Side-chain swaps in a nanobody against an MmcQ/YjbR family protein

The starting design was a 115-residue nanobody that sat against a largely helical patch of its target, an MmcQ/YjbR family DNA-binding protein from Acidobacteriaceae. All structures and binding outcomes here were estimated by computation, and none was measured.

Target sequence: MDAERARAFLLKMPHVVETLQWGNNLVFWVGDKAIGGKMFVLIDLDRGDKAIVSYAAGPERYGELLELDGLIPAPYMARIFWVAAGHWGAHKDSDWERELTAAYELTMRKLPPKVVRVLALPAAERKRVVAAARKAAKAKR

Starting design: EVQLVESGGGLVQAGESLRLSCAASGSVSEIFIAGWYRQPPGKQREGVAAISSNGDTFYAESVKGRFAISKANAKNTVYLQMNSLRPEDTAVYYCKVTDPTGEYWGQGTQVTVSS

In silico complex, binder last:
């Protein structure tokens, strides 16, 4: 697994949106940020020494995952039950796909009702709502 | 890949009820968002009802109080109970489900409500 392959895998899942934030961090959301979507994966393109990839583990699996070699509490996100890896060798490729899918599933279950309502719209209407939300968010900056 | 089989459509009189079913099969994991959509004659497809994985429900204003969406997770099946049907409810009804692998649509089932 590497950053490019992980990115390609993540973007295949429905309603996943990528942003570039906090310098060179690829941030993956379930649902567009402008409509209140939630982050579930972060890839540090600057290749930080301790955390190159972080993901939502959830309260049930957080402690169990931290017992694995190569996994640590995610910097700045441990209190919301994220874990991080310093290298892609922390998991096999199939385990990475399973872990990233689990992060997506967890995040999809936690989406606010207002976000789910938008994701459930017909595609053309959803696109218009997201575009309007992006415009409104840009105007407030 | 997920396949959807819709059933329960037909011809009914105004004021009667129908129950639509949408059964998902194939490589189905968890259904996160499911919904019913309809296309009235000569009109664009519109949302009718949706349900989230945790059971939150959403309705179009025109059907609120008359229609109820539900799911049976053990059967990977989504239902639409349609009560107090009106001629304007006449449409082809489609279900859609979302899982980690994609968004999937049914082929549609005709609902015709005569006065």
């Amino acid at each position: 697994m590497d950053a490019e392959r992980a990115r390609a895998f993540l973007l295949k899942m429905p309603h996943v949106v990528e942003t570039l934030q906090w310098g060179n961090n690829l941030v993956f959301w379930v649902g567009d940020k402008a409509i209140g979507g939630k982050m579930f994966v972060l890839i540090d393109l600057d290749r930080g020494d301790k955390a190159i990839v972080s993901y939502a583990a959830g309260p049930e699996r957080y402690g169990e995952l931290l017992e694995l070699d190569g996994l640590i509490p995610a910097p700045y996100m441990a209190r919301i039950f994220w874990v991080a890896a310093g290298h892609w060798g922390a998991h096999k490729d199939s385990d990475w796909e399973r872990e990233l899918t689990a992060a997506y599933e967890l995040t999809m279950r936690k989406l606010p009702p207002k976000v789910v309502r938008v994701l459930a719209l017909p595609a053309a209407e959803r696109k218009r709502v997201v575009a309007a939300a992006r415009k409104a968010a840009k105007a407030k900056r | 890949e997920v396949q959807l089989v819709e059933s329960g459509g037909g011809l009914v009189q105004a004021g009667e009820s129908l129950r639509l079913s949408c059964a998902a099969s194939g490589s189905v994991s968890e259904i996160f968002i499911a919904g019913w959509y309809r296309q009235p004659p000569g009109k664009q497809r519109e949302g009718v009802a949706a349900i989230s994985s945790n059971g939150d429900t959403f309705y179009a204003e025109s059907v609120k109080g008359r229609f109820a969406i539900s799911k049976a997770n053990a059967k990977n099946t989504v239902y639409l109970q349609m009560n107090s049907l009106r001629p304007e409810d006449t449409a082809v009804y489609y279900c859609k489900v979302t899982d980690p692998t994609g968004e999937y649509w049914g082929q549609g089932t005709q609902v015709t409500v005569s006065s």

Numbering runs sequentially along each chain, not by an antibody scheme. In CDR1, F32 and I33 lay around target M108, while E30 paired with target R109. CDR2 covered target P113, V116 and R117, and framework Y37 hydrogen-bonded to the backbone of target A120. CDR3 reached from the target's P14–H15 loop to its helical T101, Y104 and E105.

The first swap, T98→A, shortened a CDR3 threonine that rested on target P14. This variant was predicted to be a weaker binder than the start. Alanine held no steady contact, and binder F32, I33 and S52 lost their packing on target R109, M108 and V116, respectively. The threonine probably helped seat the neighbouring loops.

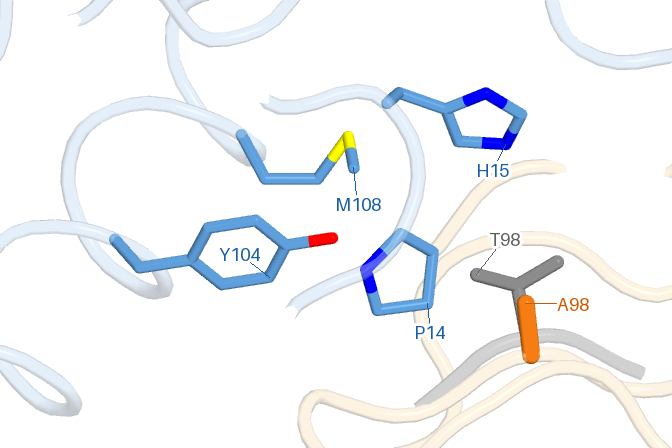
T98→A, with the old side chain gray, the new one orange, and target P14, H15, Y104 and M108 blue. Here and below, any dashes link polar atoms that lie close in one sampled model; the text follows the consensus of the predictions, so the two can differ.

D56→E/G102→F lengthened a CDR2 aspartate lying against target P113 and put a ring on a CDR3 glycine that grazed target P14. Following these swaps, the complex showed greatly impaired predicted binding. No reliable pose emerged, so crowding at either proline is only a guess.

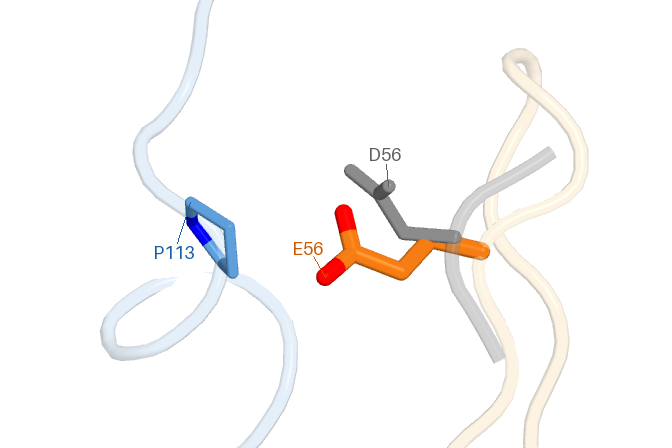
D56→E beside target P113.

K96→W replaced a CDR3 lysine that sat near another positive charge, target R126. After this swap, the binder was expected to bind far more loosely, and it could not be placed with confidence. Any relief of charge repulsion was apparently outweighed by losing the lysine or accommodating a hydrophobic replacement.

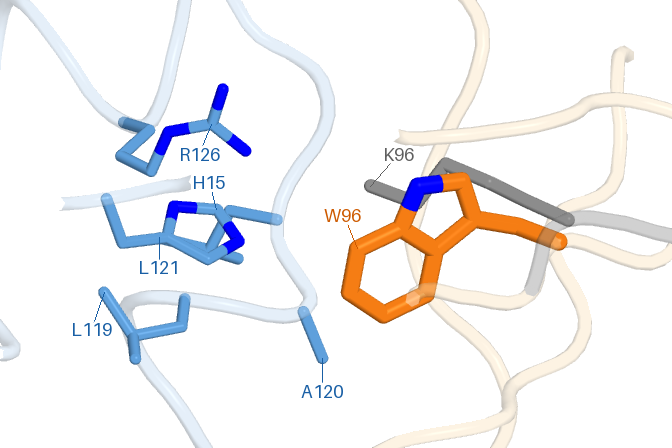
K96→W with target H15, L119, A120, L121 and R126.

A50→W/N54→Y/G102→W put large aromatics at two CDR2 positions and one in CDR3, which had only brushed target A120, R109 and P14, respectively. The variant was computed to be a much weaker binder than the start. Its pose was uncertain. Lightly contacting positions need not have spare room, and one or more rings may not have fitted.

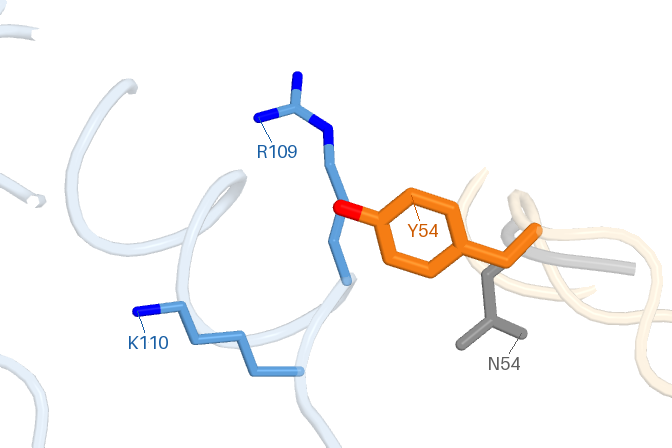
N54→Y laid onto the earlier design's pose, near target R109 and K110.

E30→Q/F32→Y neutralized the CDR1 glutamate bridging to target R109 and added a hydroxyl to the ring lying on target E105, M108 and R109. Following the pair, modelled binding was severely impaired. Q30 merely grazed target E105, while Y32 hydrogen-bonded to it and packed against target Y104, E105 and M108. Binder K96 gained hydrogen bonds to the target backbone at A120 and L121, but binder P100 lost its packing on target T101, Y104 and E105. The tyrosine may have displaced CDR3 from that helix, though neither swap was tried alone.

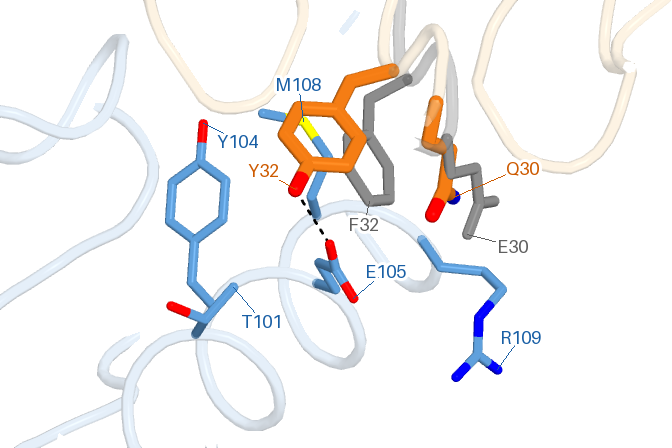
F32→Y and E30→Q with target T101, Y104, E105, M108 and R109.

S52→Y/F58→Y/Y59→A reworked CDR2, where S52 had met target V116, F58 had covered target P113, V116 and R117, and Y59 had skimmed that arginine. After these swaps, the binder was predicted to hold far more loosely. There was no dependable pose to inspect, but extra bulk around target V116 could have spoiled a close fit.

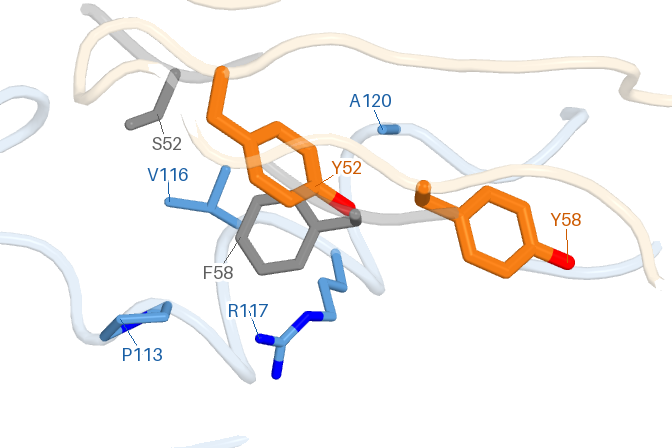
F58→Y and S52→Y with target P113, V116, R117 and A120.

F32→A/F58→M/E103→L changed all three loops. It replaced the rings over target M108 and V116, plus a glutamate that leaned on target P14 and hydrogen-bonded to target H15. This variant came out as a far weaker predicted binder than the start, with no settled placement. Lost packing is plausible, but the cost cannot be assigned to one swap.

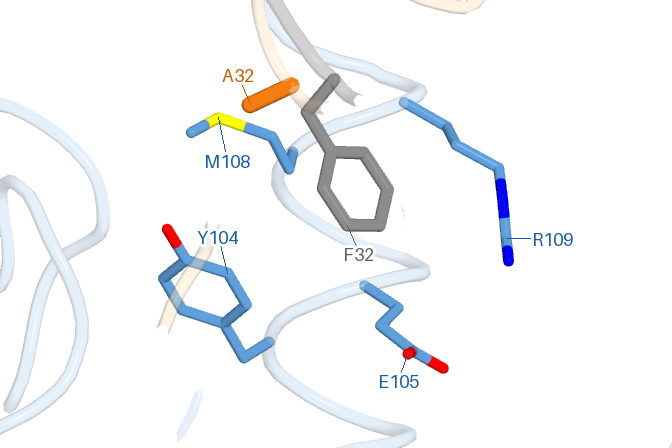
F32→A laid onto the earlier design's pose, with target Y104, E105, M108 and R109.

S53→Q/F58→E/T98→Q introduced long polar side chains. Binder S53 had just reached target R109, F58 had lain across target P113, V116 and R117, and T98 had rested on target P14. Following these swaps, computed binding was greatly impaired. No trustworthy pose remained, perhaps because two packing positions had changed character together.

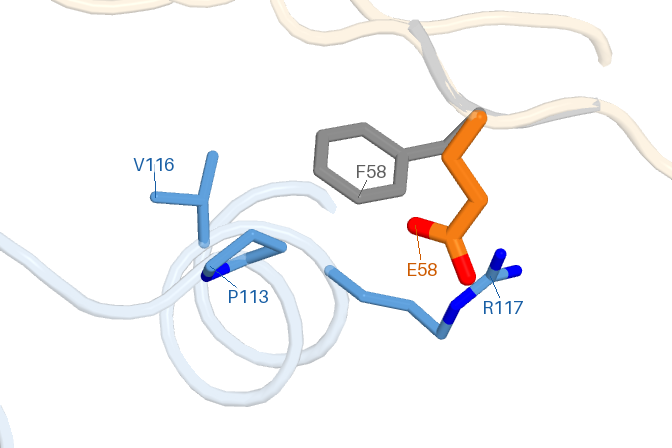
F58→E from the triple swap, laid onto the earlier design's pose beside target P113, V116 and R117.

F58→E was then made alone, replacing the same ring over target P113, V116 and R117. After it, the binder was again expected to bind far more loosely and had no reliable pose, so this swap sufficed for a large loss. Glutamate might in principle pair with target R117, but the proline, valine and arginine stem probably form a greasy surface better served by a ring.

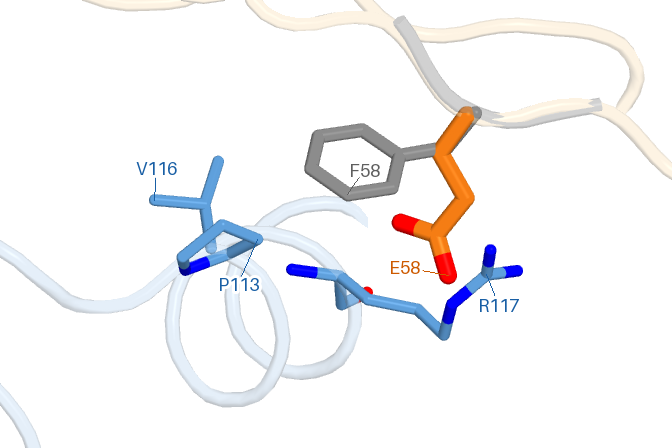
F58→E alone, laid onto the earlier design's pose beside target P113, V116 and R117.

K96→V exchanged the lysine near target R126 for a short, branched side chain. The variant was predicted to be much weaker than the start, which was still the best design so far. It could not be confidently positioned either. With both a large and a small hydrophobe disfavored, lysine's flexible reach or polar tip seemed to matter more than the nearby like charge.

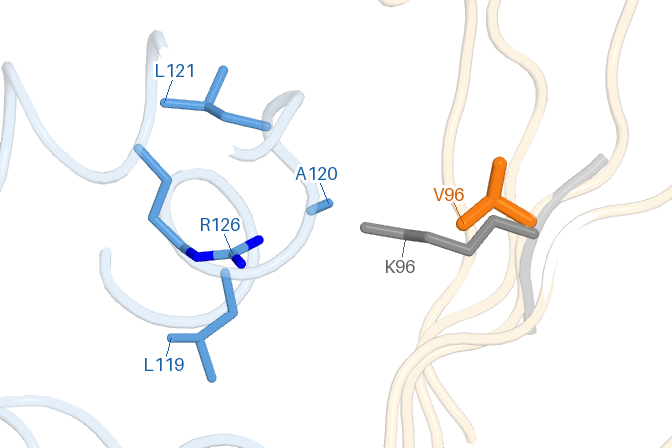
K96→V laid onto the earlier design's pose, with target L119, A120, L121 and R126.

F32→L/T101→S replaced the CDR1 ring on target E105, M108 and R109, and trimmed the binder's own T101, which grazed target P14. Following these swaps, the complex showed improved predicted binding, and both were carried forward. L32 settled against target Y104, E105 and M108, while S101 made no lasting contact. Binder I33 gave up its packing on target A120, and S52 its packing on target V116. Leucine may fit this helix better while staying hydrophobic, although the serine could also have contributed.

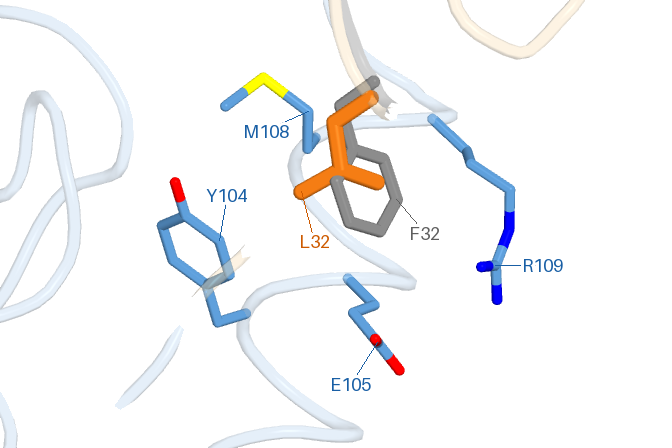
F32→L with target Y104, E105, M108 and R109.

On that background, S53→V changed the CDR2 serine that scarcely reached target R109. After the swap, the binder was expected to bind tighter, and this became the best design so far. V53 packed against target R109, and binder D56 lay on target P113, as it had at the start. Valine's methyl groups probably gave the arginine's aliphatic stem a surface that serine could not.

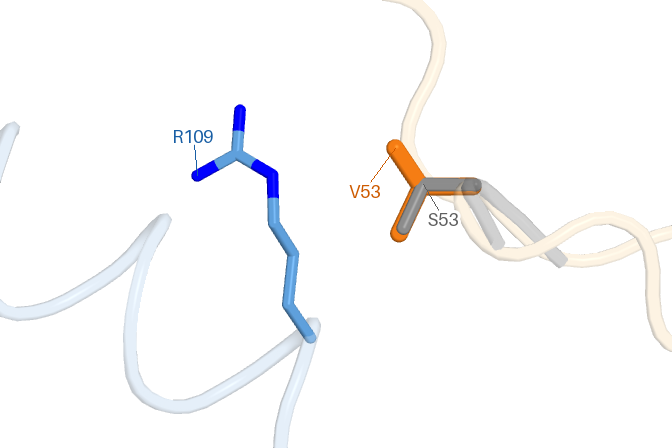
S53→V beside target R109.

S29→G/I33→V/P100→K altered a CDR1 serine brushing target E105, the isoleucine seated on target M108, V116 and L119, and the CDR3 proline on target T101, Y104 and E105. The variant was modelled as a weaker binder than the best design so far and was dropped. V33 packed only on target A120, K100 kept target T101 and Y104, and G29 had no steady partner. Binder E103 traded target P14 and H15 for a salt bridge to target R126, and D56 left target P113. Withdrawal from the isoleucine's hydrophobic patch is a plausible cause, though it was not isolated.

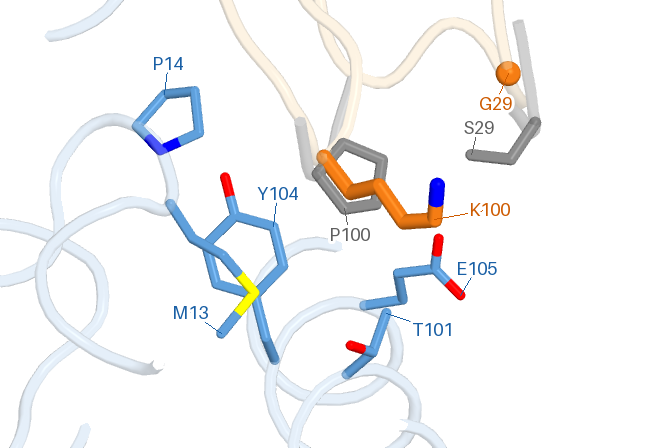
P100→K and S29→G with target M13, P14, T101, Y104 and E105.

E30→I/P100→A/S101→R replaced the glutamate paired with target R109, the proline on target T101, Y104 and E105, and a serine with no steady contact. Following these swaps, computed binding improved, and all three were kept. A100 still packed on target Y104 and E105. I30 only skimmed target E105 and R109, and R101 lightly met target K12 and P14. The salt bridge was evidently dispensable here, but these contacts do not explain the gain.

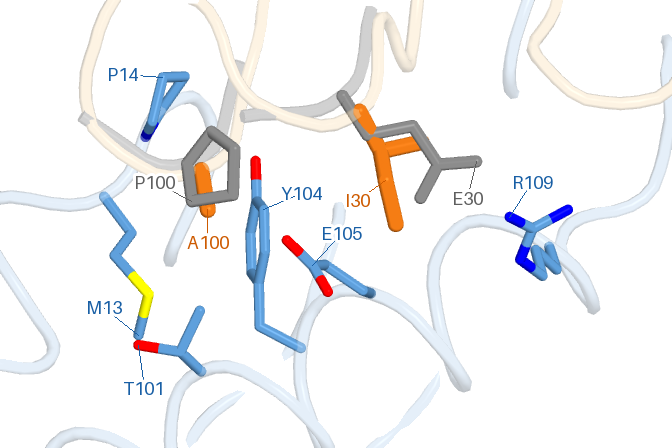
P100→A and E30→I with target M13, P14, T101, Y104, E105 and R109.

I33→S/D99→F/R101→Y put a small polar residue in place of the isoleucine on target M108, V116 and L119. It also added rings in CDR3, where D99 had grazed target P14 and Y104, and R101 target K12 and P14. After these swaps, the binder was predicted to bind far more loosely than the best design so far, and no clear pose was found. Stripping the hydrophobic side chain from position 33 would fit the valine result, though the rings may also have interfered.

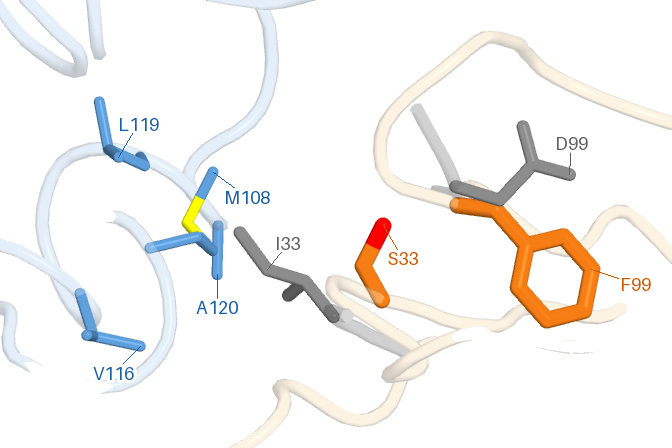
I33→S and D99→F with target M108, V116, L119 and A120.

The best design overall carried E30→I/F32→L/S53→V/P100→A/T101→R and was predicted to bind far better than the start. Its interface was modelled with confidence, and the unchanged binder N54 now packed on target R109 and hydrogen-bonded to its backbone.

Final design: EVQLVESGGGLVQAGESLRLSCAASGSVSIILIAGWYRQPPGKQREGVAAISVNGDTFYAESVKGRFAISKANAKNTVYLQMNSLRPEDTAVYYCKVTDARGEYWGQGTQVTVSS

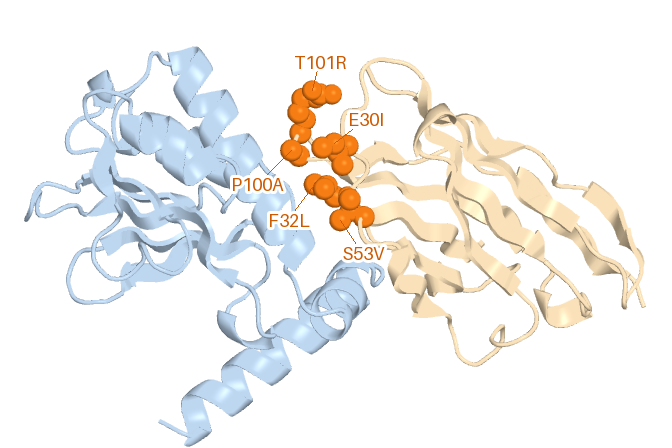
The whole final complex, with the target pale blue, the binder pale orange, and side chains that differ from the start as orange spheres.

Against this target, the predictions favor closely fitted hydrophobic side chains along the helices. That means binder L32 on target Y104, E105 and M108, I33 on target M108, V116 and L119, V53 on target R109, and F58 across target P113, V116 and R117. Single swaps support V53 and F58, whereas L32 and I33 are inferred from combined changes. Around this core, the favored design keeps Y37 bonded to the target backbone, T98 and E103 on the target's P14–H15 loop, a compact residue at binder position 100, and K96 despite nearby target R126.

The predictions argue against an acid at binder position 58, hydrophobes at 96 and alanine at 98. Less certainly, they also disfavor shrinking I33 and loading the lightly touching edges of the interface with large aromatics.